The target is the NUDIX-family ADP-ribose pyrophosphatase YjhB from Alphaproteobacteria.

Target sequence: MDRPGVGCGVVILNDAGELLLIQRRKAPQAGHWGLPGGKVDFFEETRMTAAREAQEELGIKVAIGELICLTEEHHAEEAERYHWVSPVYRAASFEGEAVLKEPDKHSGLGWFALDALPKPLTEPTRQVLPHLRTKTGDAG

Starting minibinder sequence: DDDDDDDDEEERRQIIKRMKFYVDNFVDSFRIMKKSGNGGPLIRTMLVEMKYFFKKVAKVLKYFGGDEEIEEIEKKLKELYKEFKEFAKKQ

A model of the two together, with the target as the first chain:
Amino acid sequence: MDRPGVGCGVVILNDAGELLLIQRRKAPQAGHWGLPGGKVDFFEETRMTAAREAQEELGIKVAIGELICLTEEHHAEEAERYHWVSPVYRAASFEGEAVLKEPDKHSGLGWFALDALPKPLTEPTRQVLPHLRTKTGDAG
Amino acid sequence: DDDDDDDDEEERRQIIKRMKFYVDNFVDSFRIMKKSGNGGPLIRTMLVEMKYFFKKVAKVLKYFGGDEEIEEIEKKLKELYKEFKEFAKKQ
Repeated sequence: MDRPGVGCGVVILNDAGELLLIQRRKAPQAGHWGLPGGKVDFFEETRMTAAREAQEELGIKVAIGELICLTEEHHAEEAERYHWVSPVYRAASFEGEAVLKEPDKHSGLGWFALDALPKPLTEPTRQVLPHLRTKTGDAG
Repeated sequence: DDDDDDDDEEERRQIIKRMKFYVDNFVDSFRIMKKSGNGGPLIRTMLVEMKYFFKKVAKVLKYFGGDEEIEEIEKKLKELYKEFKEFAKKQ
């Protein structure tokens, strides 16, 4: 039967404290804004997945820093059934200008203040937010 | 049978390519962190991880017959280690 997938995401903040998000074009969660990331390749450590996906999706080079948390997704709804476990890392620094490199997979890209995030958000992104807001002093 | 040999060679190439990207990304990350000035404690963590990465990468490459690639990567890691040492002296 099906086994859980292993993904990886990365939190990228600019000097203004804004979060980099990309908008999904395809199911699951089409139209949702989420962290850059993707599936862990065979023989790939998750931190390298985060760096590779940022480069492939956005064209930026990311120095991966601390592990923030592990996100877990369990969906068993009418048209969507999936299970993902994904570590999420914070980028310590990045270089380059983020641009959408995979327009068939993503329809939007933006930098958003943590108190003005776009809707709807992907489930992993929602799970990460509490870890970011305690560091930014968000009273939310 | 005969198809297995072709699949094994393609798998070998992809794994070797990933190992090279892994090393290159580690090098790039150090240089980005050094340029940013924000990553002192994280640079120490990267130094510890570099030794671990080299060991893992070399084992994978040796298993898949990537002797030339091991030599290239060893050269890059030796250069990176020198950069780490110089950076650490300035801290």

All the structures and effects described here are computed predictions, and none has been confirmed by experiment.

## Variant 1

Changing binder Arg18 to Phe and Lys35 to Arg is predicted to destabilize the complex. Both sit in helix 1, where Arg18 forms a salt bridge with target Asp41 and Lys35 forms one with target Glu95. Phenylalanine gives up the charge, while arginine keeps it in a larger group. The variant has no reliable placement on the target, and we cannot separate the two effects. The starting design remains the current lead.

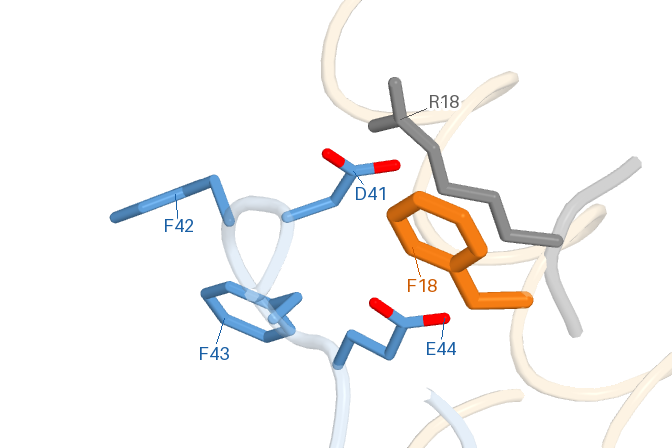
Arg18 to Phe near target Asp41, Phe42, Phe43 and Glu44, with the old side chain gray, the new one orange and target residues blue. The close-ups each come from a single predicted structure, whose polar contacts are dashed; the description keeps to bonds found in a majority of the models.

## Variant 2

Ile32 to Val in the binder weakens predicted binding. From helix 1, Ile32 lies across the target's strands, touching Lys61, Ala63, Ser93, Phe94 and Glu95. Valine is just one methylene smaller, yet the binding mode becomes uncertain, which suggests this patch needs the full reach of isoleucine.

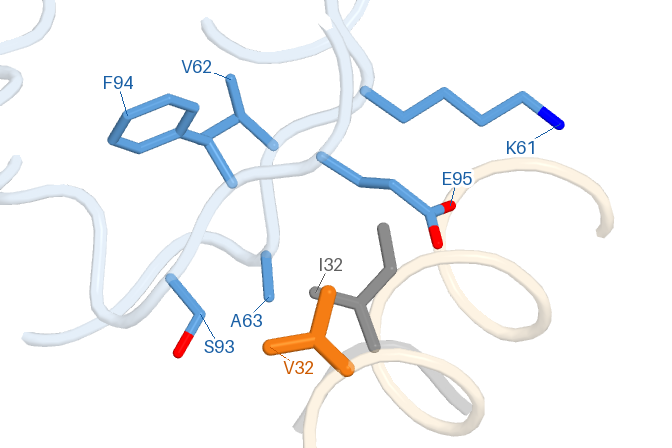
Ile32 to Val, overlaid on the earlier pose, beside target Lys61, Ala63 and Ser93 through Glu95.

## Variant 3

Relative to the current lead, combining Arg18 to Asp, Met33 to Lys and Phe64 to Met reduces modelled binding. Binder Arg18 pairs with target Asp41, Met33 rests on Ala63 and Ala92, and Phe64, in helix 2, meets Phe43. The substitutions could put acid against acid, bring a charge onto two methyl groups and remove an aromatic contact. Any might contribute, and no dependable pose emerges to tell us which.

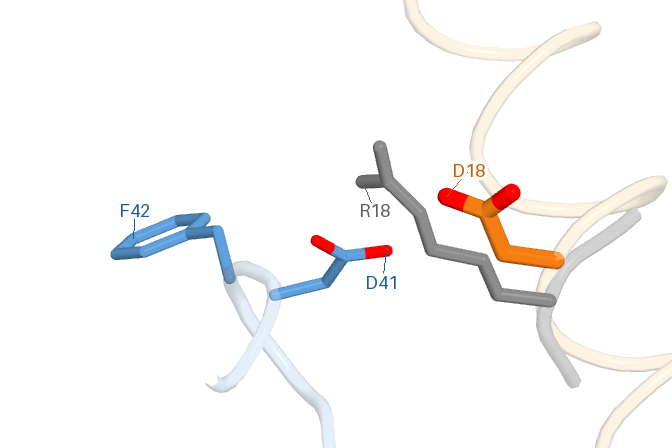
Arg18 to Asp, superposed on the earlier pose, near target Asp41 and Phe42.

## Variant 4

Built from the current lead with Asp28 to Glu, Ile32 to Lys and Ser36 to Thr, this variant is predicted to be the weaker binder. It does not settle convincingly on the target. Glutamate could in principle keep binder Asp28's salt bridge to target Lys61, and threonine the hydrogen bond from the loop residue Ser36 to target Ser93. I suspect Lys32, which replaces snug hydrophobic packing with a positive charge near Lys61, though it is not isolated here.

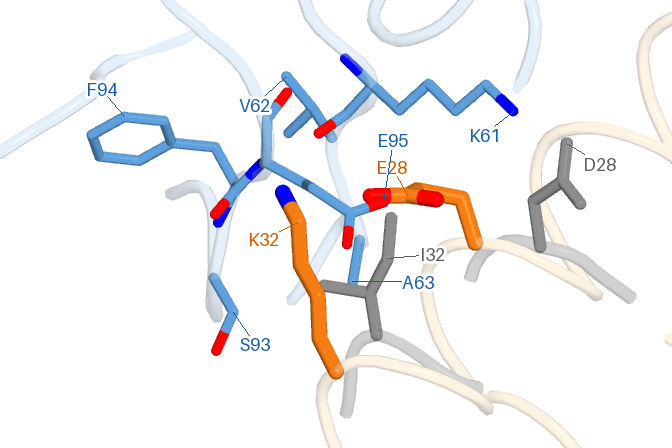
Ile32 to Lys and Asp28 to Glu, laid onto the earlier pose, with target Lys61, Ala63 and Ser93 through Glu95.

## Variant 5

Leu42 to Ile with Glu49 to Tyr makes the computed complex less stable. On binder helix 2, Leu42 lies against target Gly65 and Glu49 pairs with target Arg47. Isoleucine moves the branch closer to the backbone, and tyrosine removes the negative charge. The lost ion pair is a plausible cause, but the docking is too uncertain to check.

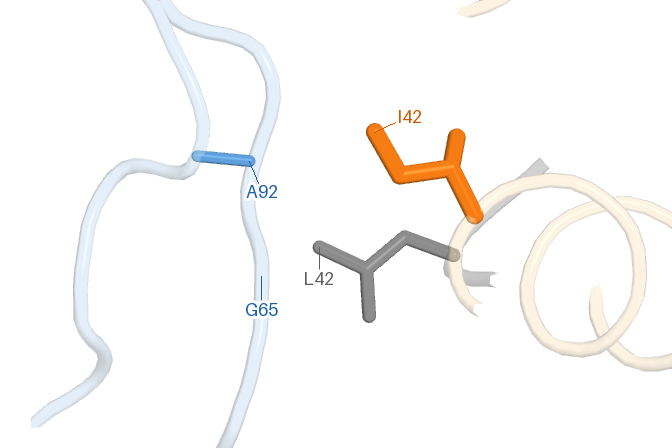
Leu42 to Ile near target Gly65 and Ala92.

## Variant 6

Arg18 to Phe together with Ile32 to Ala is expected to weaken binding, and leaves the binder's position unresolved. Phenylalanine again forfeits the ion pair with target Asp41, while alanine removes most of the side chain covering the strands. Since valine at binder position 32 already costs something, alanine could be enough to explain this result.

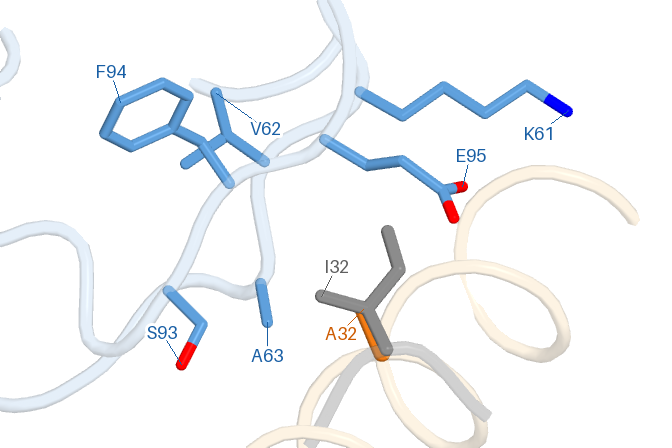
Ile32 to Ala, placed on the earlier pose, facing target Lys61, Ala63 and Ser93 through Glu95.

## Variant 7

What Met33 to His does to predicted binding is reduce it. Binder Met33 offers a flexible, nonpolar side chain to target Ala63 and Ala92. With histidine there is no trustworthy pose, perhaps because a rigid, polar ring finds no hydrogen-bonding partner in two alanine side chains.

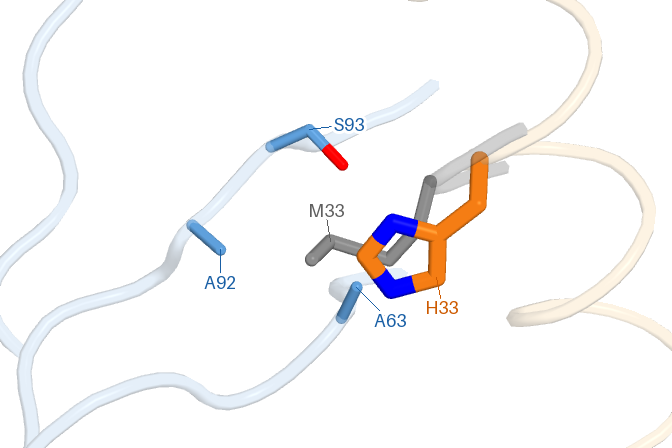
Met33 to His beside target Ala63, Ala92 and Ser93.

## Variant 8

The variant carrying Ser36 to Asp, Glu49 to Gln and Val60 to Ile is modelled as a weaker binder than the current lead. The original residues contact target Ser93, Arg47 and Phe43, respectively. Glutamine keeps glutamate's shape without its charge, so the salt bridge is again a suspect. With the placement in doubt, though, the new acid in the loop or the extra bulk on helix 2 could also matter.

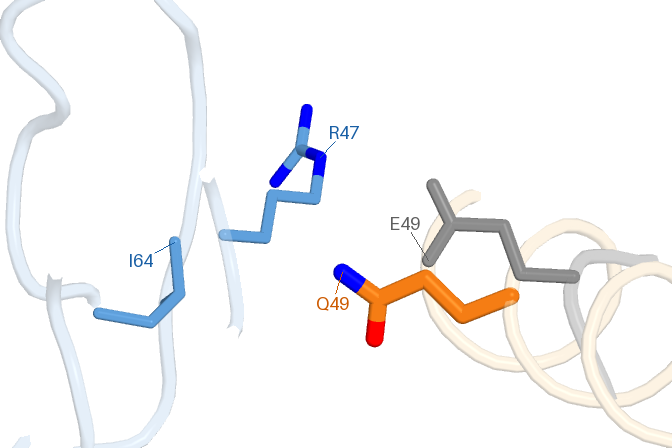
Glu49 to Gln near target Arg47 and Ile64.

## Variant 9

Glu49 to Phe, on its own, destabilizes the predicted complex. An aromatic ring can stack on an arginine, but here no well-defined arrangement replaces the salt bridge to target Arg47. This strengthens the inference that binder position 49 is best served by glutamate's carboxylate.

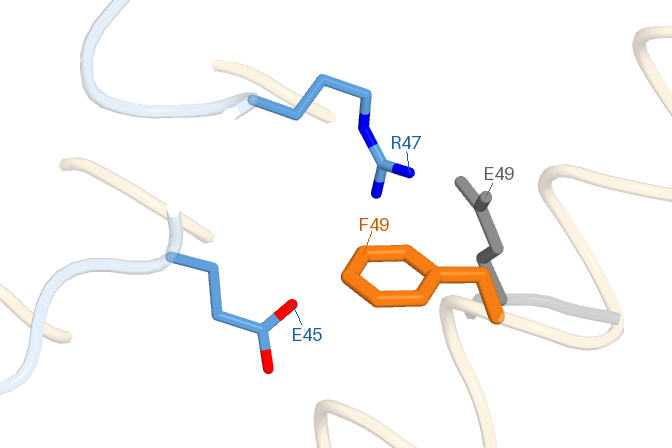
Glu49 to Phe, overlaid on the earlier pose, near target Glu45 and Arg47.

## Variant 10

Phe21 to Lys, Asp28 to Arg and Ser29 to Asn in binder helix 1 together weaken computed binding. Phe21 lies against target Arg52, Asp28 pairs with Lys61, and Ser29 sits against Ala63. Two positive charges would now face basic target residues, and asparagine needs more room than serine. Repulsion is a reasonable guess, although the variant yields no firm pose.

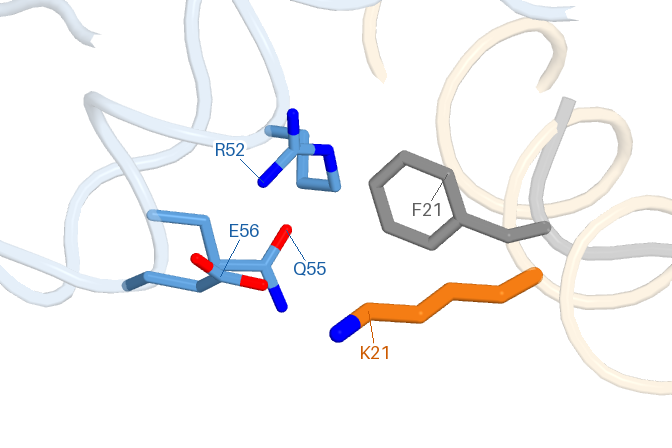
Phe21 to Lys, superposed on the earlier pose, with target Arg52, Gln55 and Glu56.

## Variant 11

Compared with the current lead, Phe21 to Arg alone lowers predicted binding. The binder's ring had packed against Arg52 on the target helix, and without it the complex is poorly defined. As with lysine, trading a flat hydrophobic surface for a like charge probably suits this spot badly.

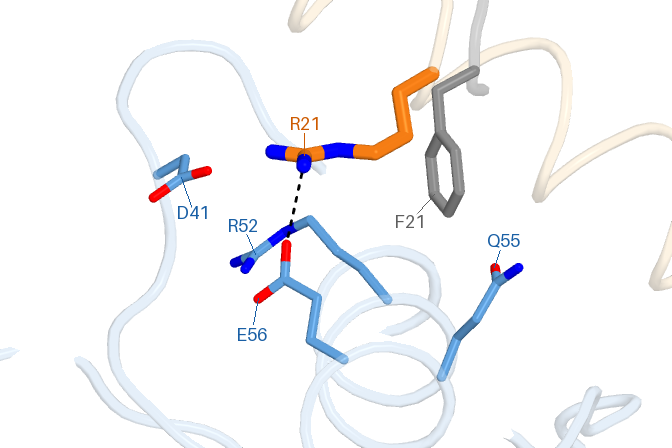
Phe21 to Arg among target Asp41, Arg52, Gln55 and Glu56.

## Variant 12

With Ser29 to Asp and Glu49 to Asp, the design is expected to bind more weakly than the current lead. At binder position 29, aspartate would press a charge against target Ala63. At 49 it keeps the charge but may be too short to reach target Arg47. Neither idea can be confirmed from a pair of substitutions with no clear binding mode.

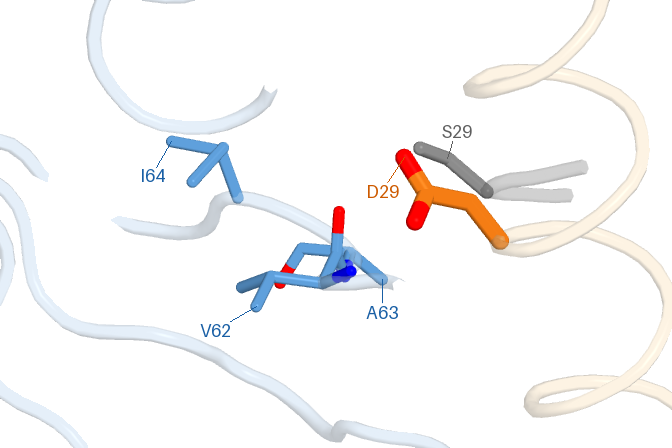
Ser29 to Asp, laid onto the earlier pose, beside target Val62, Ala63 and Ile64.

## Variant 13

Gln14 to Arg with Phe54 to Met stabilizes the modelled complex. Neither position, in binder helices 1 and 2 respectively, touches the target consistently before or after. Elsewhere, binder Asn25 gains a hydrogen bond to the backbone of target Val62 and Glu49 now packs against Arg47, while the contacts from Ser36 to target Ser93 and from Phe64 to target Phe43 disappear. The binder may sit a little differently, but the contacts do not show how either substitution causes that. This variant becomes the current lead.

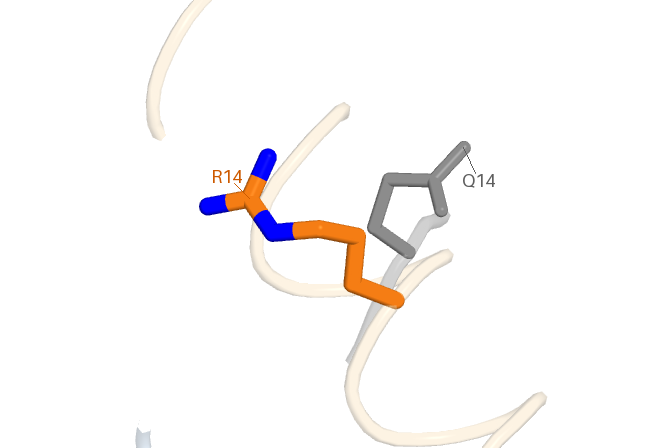
Gln14 to Arg, with no target residue close enough to be drawn.

## Variant 14

Asn25 to Gln and Arg31 to Val in the binder sharply weaken predicted binding, with no credible docking left. Asn25 touches target Met48 and hydrogen bonds to the Val62 backbone, a geometry that a longer amide may not reproduce. Arg31 lies near the like-charged target Lys61 but also pairs with Glu95, and valine would remove both interactions. Either substitution could account for the drop, so neither is kept.

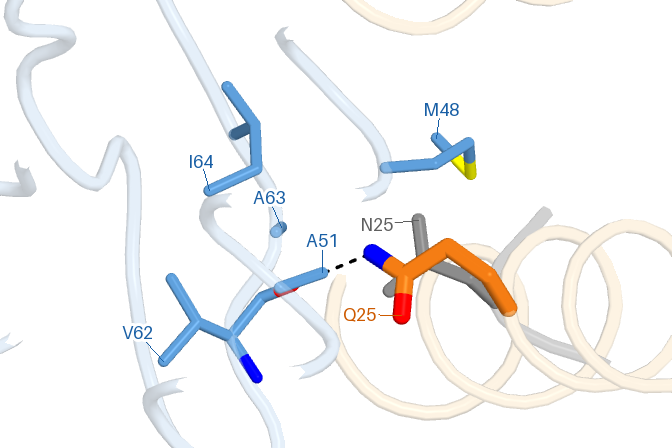
Asn25 to Gln near target Met48, Ala51 and Val62 through Ile64.

## Variant 15

Relative to the current lead, Arg18 to Val with Phe26 to Tyr improves computed binding. By now binder Arg18 has salt bridges to target Asp41 and Glu44, but it also lies against the positively charged Arg52. Valine gives up all of this and packs on Phe43 and Glu44 in the target loop. Tyr26 reaches target Met48, whereas Phe26 had no lasting contact. Binder Phe21 also picks up Met48, and Met33 regains Ala63.

Added packing and relief of repulsion may outweigh the lost ion pairs, though the credit belongs to both substitutions jointly. Those ion pairs are dispensable here, so their loss may not explain the earlier results at position 18. Both substitutions carry forward.

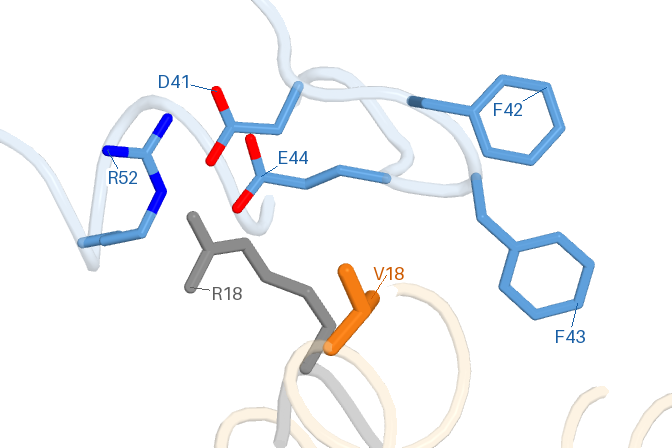
Arg18 to Val beside target Asp41 through Glu44 and Arg52.

## Variant 16

Made from the current lead, the Tyr22 to Asp and Asn25 to Leu variant is predicted to be a far weaker binder, with no stable placement. Both original residues touch target Met48, and each hydrogen bonds to the target backbone, Tyr22 at Glu45 and Asn25 at Val62. Aspartate brings a charge near Met48 and the acidic loop, and leucine's side chain cannot hydrogen bond. Both large losses so far alter Asn25, which implicates it without proving the case. The current lead stands.

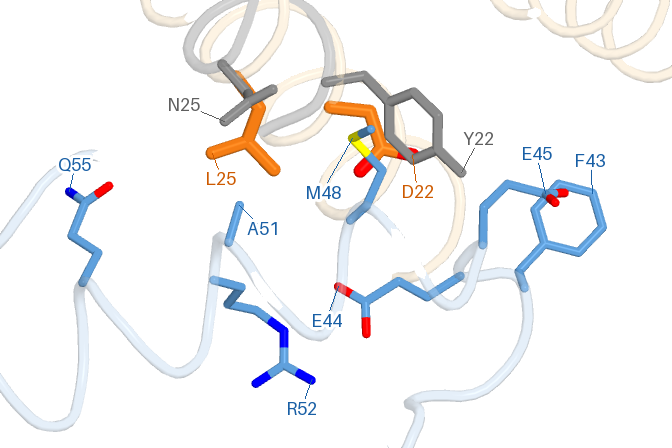
Asn25 to Leu and Tyr22 to Asp near target Glu44, Glu45, Met48 and Ala51.

## Variant 17

Met33 to Leu is predicted to stabilize the complex. Binder position 33 packs on target Ala63 with either side chain, so the contacts alone do not explain the gain. Leucine stays nonpolar, unlike histidine or lysine, and being less flexible than methionine it may lose less freedom on binding. It joins the current lead.

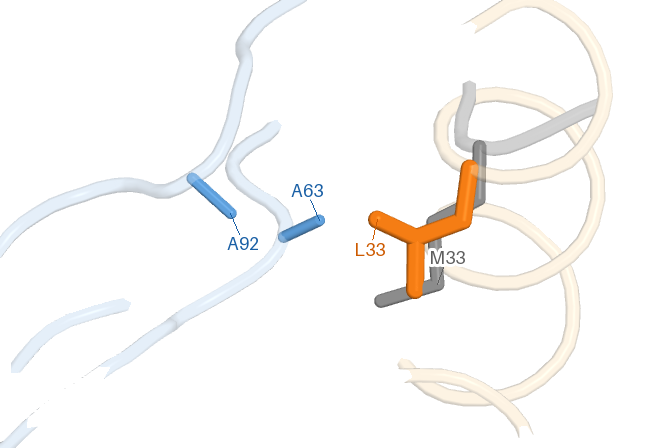
Met33 to Leu next to target Ala63 and Ala92.

## Variant 18

Glu11 to Leu with Ser36 to Lys leaves modelled binding about as it is. Binder position 11, early in helix 1, touches target Phe42 with either side chain. Lys36 reaches target Ser93, which Ser36 no longer contacts consistently. These peripheral contacts seem to add little, and the current lead is unchanged.

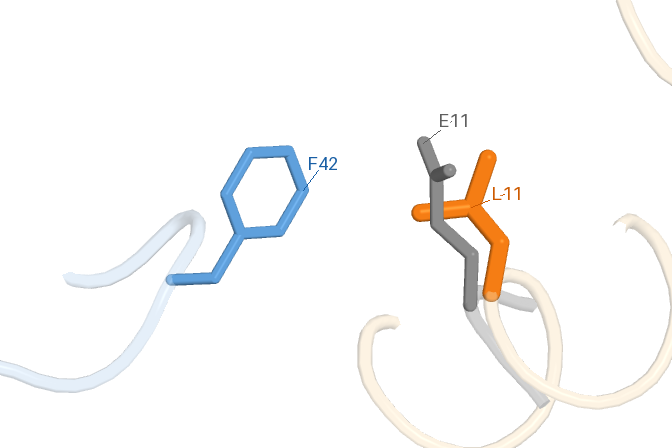
Glu11 to Leu beside target Phe42.

## Variant 19

Against the current lead, the combination of Tyr22 to Ala, Ser36 to Lys and Leu77 to Ile improves predicted binding. Binder Ala22 still touches target Met48 but loses tyrosine's hydrogen bond to the Glu45 backbone, and Val18 loses its contact with target Phe43. Lys36 only grazes target Ala92 and Ser93, and position 77, in helix 3, makes no regular contact with the target. A small, helix-favoring alanine might help helix 1 seat itself, but the contacts offer no clear explanation and no substitution is isolated. All three are kept.

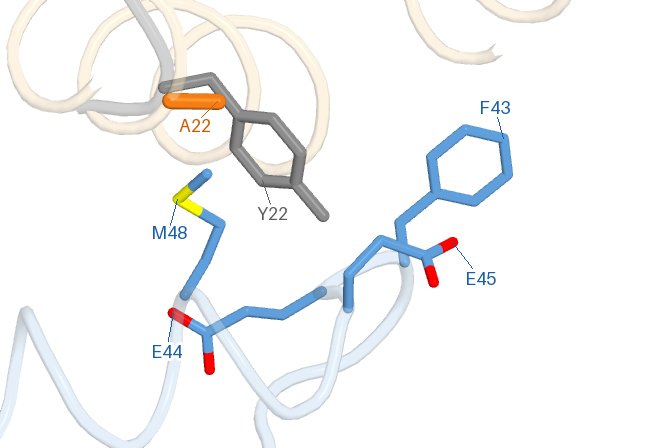
Tyr22 to Ala near target Phe43, Glu44, Glu45 and Met48.

## The resulting design

Variant 19 is the best overall, with a confidently modelled interface and far better predicted binding than the start. It carries Gln14 to Arg, Arg18 to Val, Tyr22 to Ala, Phe26 to Tyr, Met33 to Leu, Ser36 to Lys, Phe54 to Met and Leu77 to Ile.

Final sequence: DDDDDDDDEEERRRIIKVMKFAVDNYVDSFRILKKKGNGGPLIRTMLVEMKYFMKKVAKVLKYFGGDEEIEEIEKKIKELYKEFKEFAKKQ

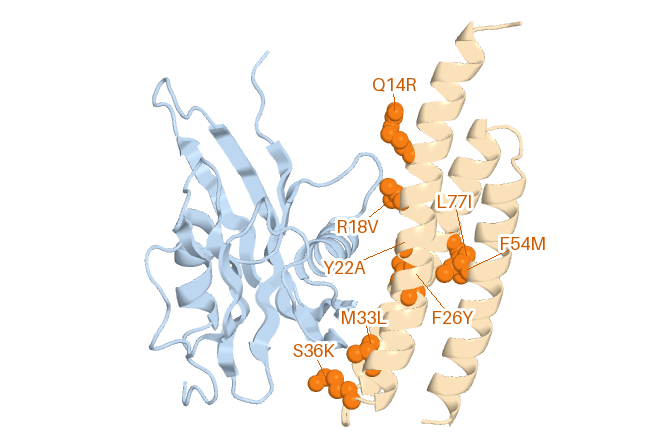
The final complex, with the target pale blue, the binder pale orange and side chains that differ from the start as orange spheres.

## What this target wants

The predictions favor an interface carried mainly by binder helix 1. On the target's strands, they favor Ile32 spanning Lys61, Ala63 and Ser93 through Glu95, with a nonpolar leucine at 33 and a small serine at 29 against Ala63. Target Met48 is surrounded by binder Phe21, Ala22, Asn25 and Tyr26. Phe21 also covers target Ala51 and Arg52, and Asn25 supplies the hydrogen bond to the Val62 backbone. Hydrophobic binder residues Ile15, Val18 and Val60 meet the target loop from Phe42 to Glu44.

Salt bridges complete the modelled interface, running from binder Asp28 to target Lys61, from Arg31 and Lys35 to Glu95, from Glu49 to Arg47, and from Lys56 to Glu45. Of these, only Glu49 is tested alone.

The single substitutions argue against shortening Ile32, putting a positive charge at 21, placing a polar ring at 33 or exchanging Glu49 for an aromatic residue. Less directly, the predictions also disfavor replacing Asn25 or adding an acid at 22 or 29.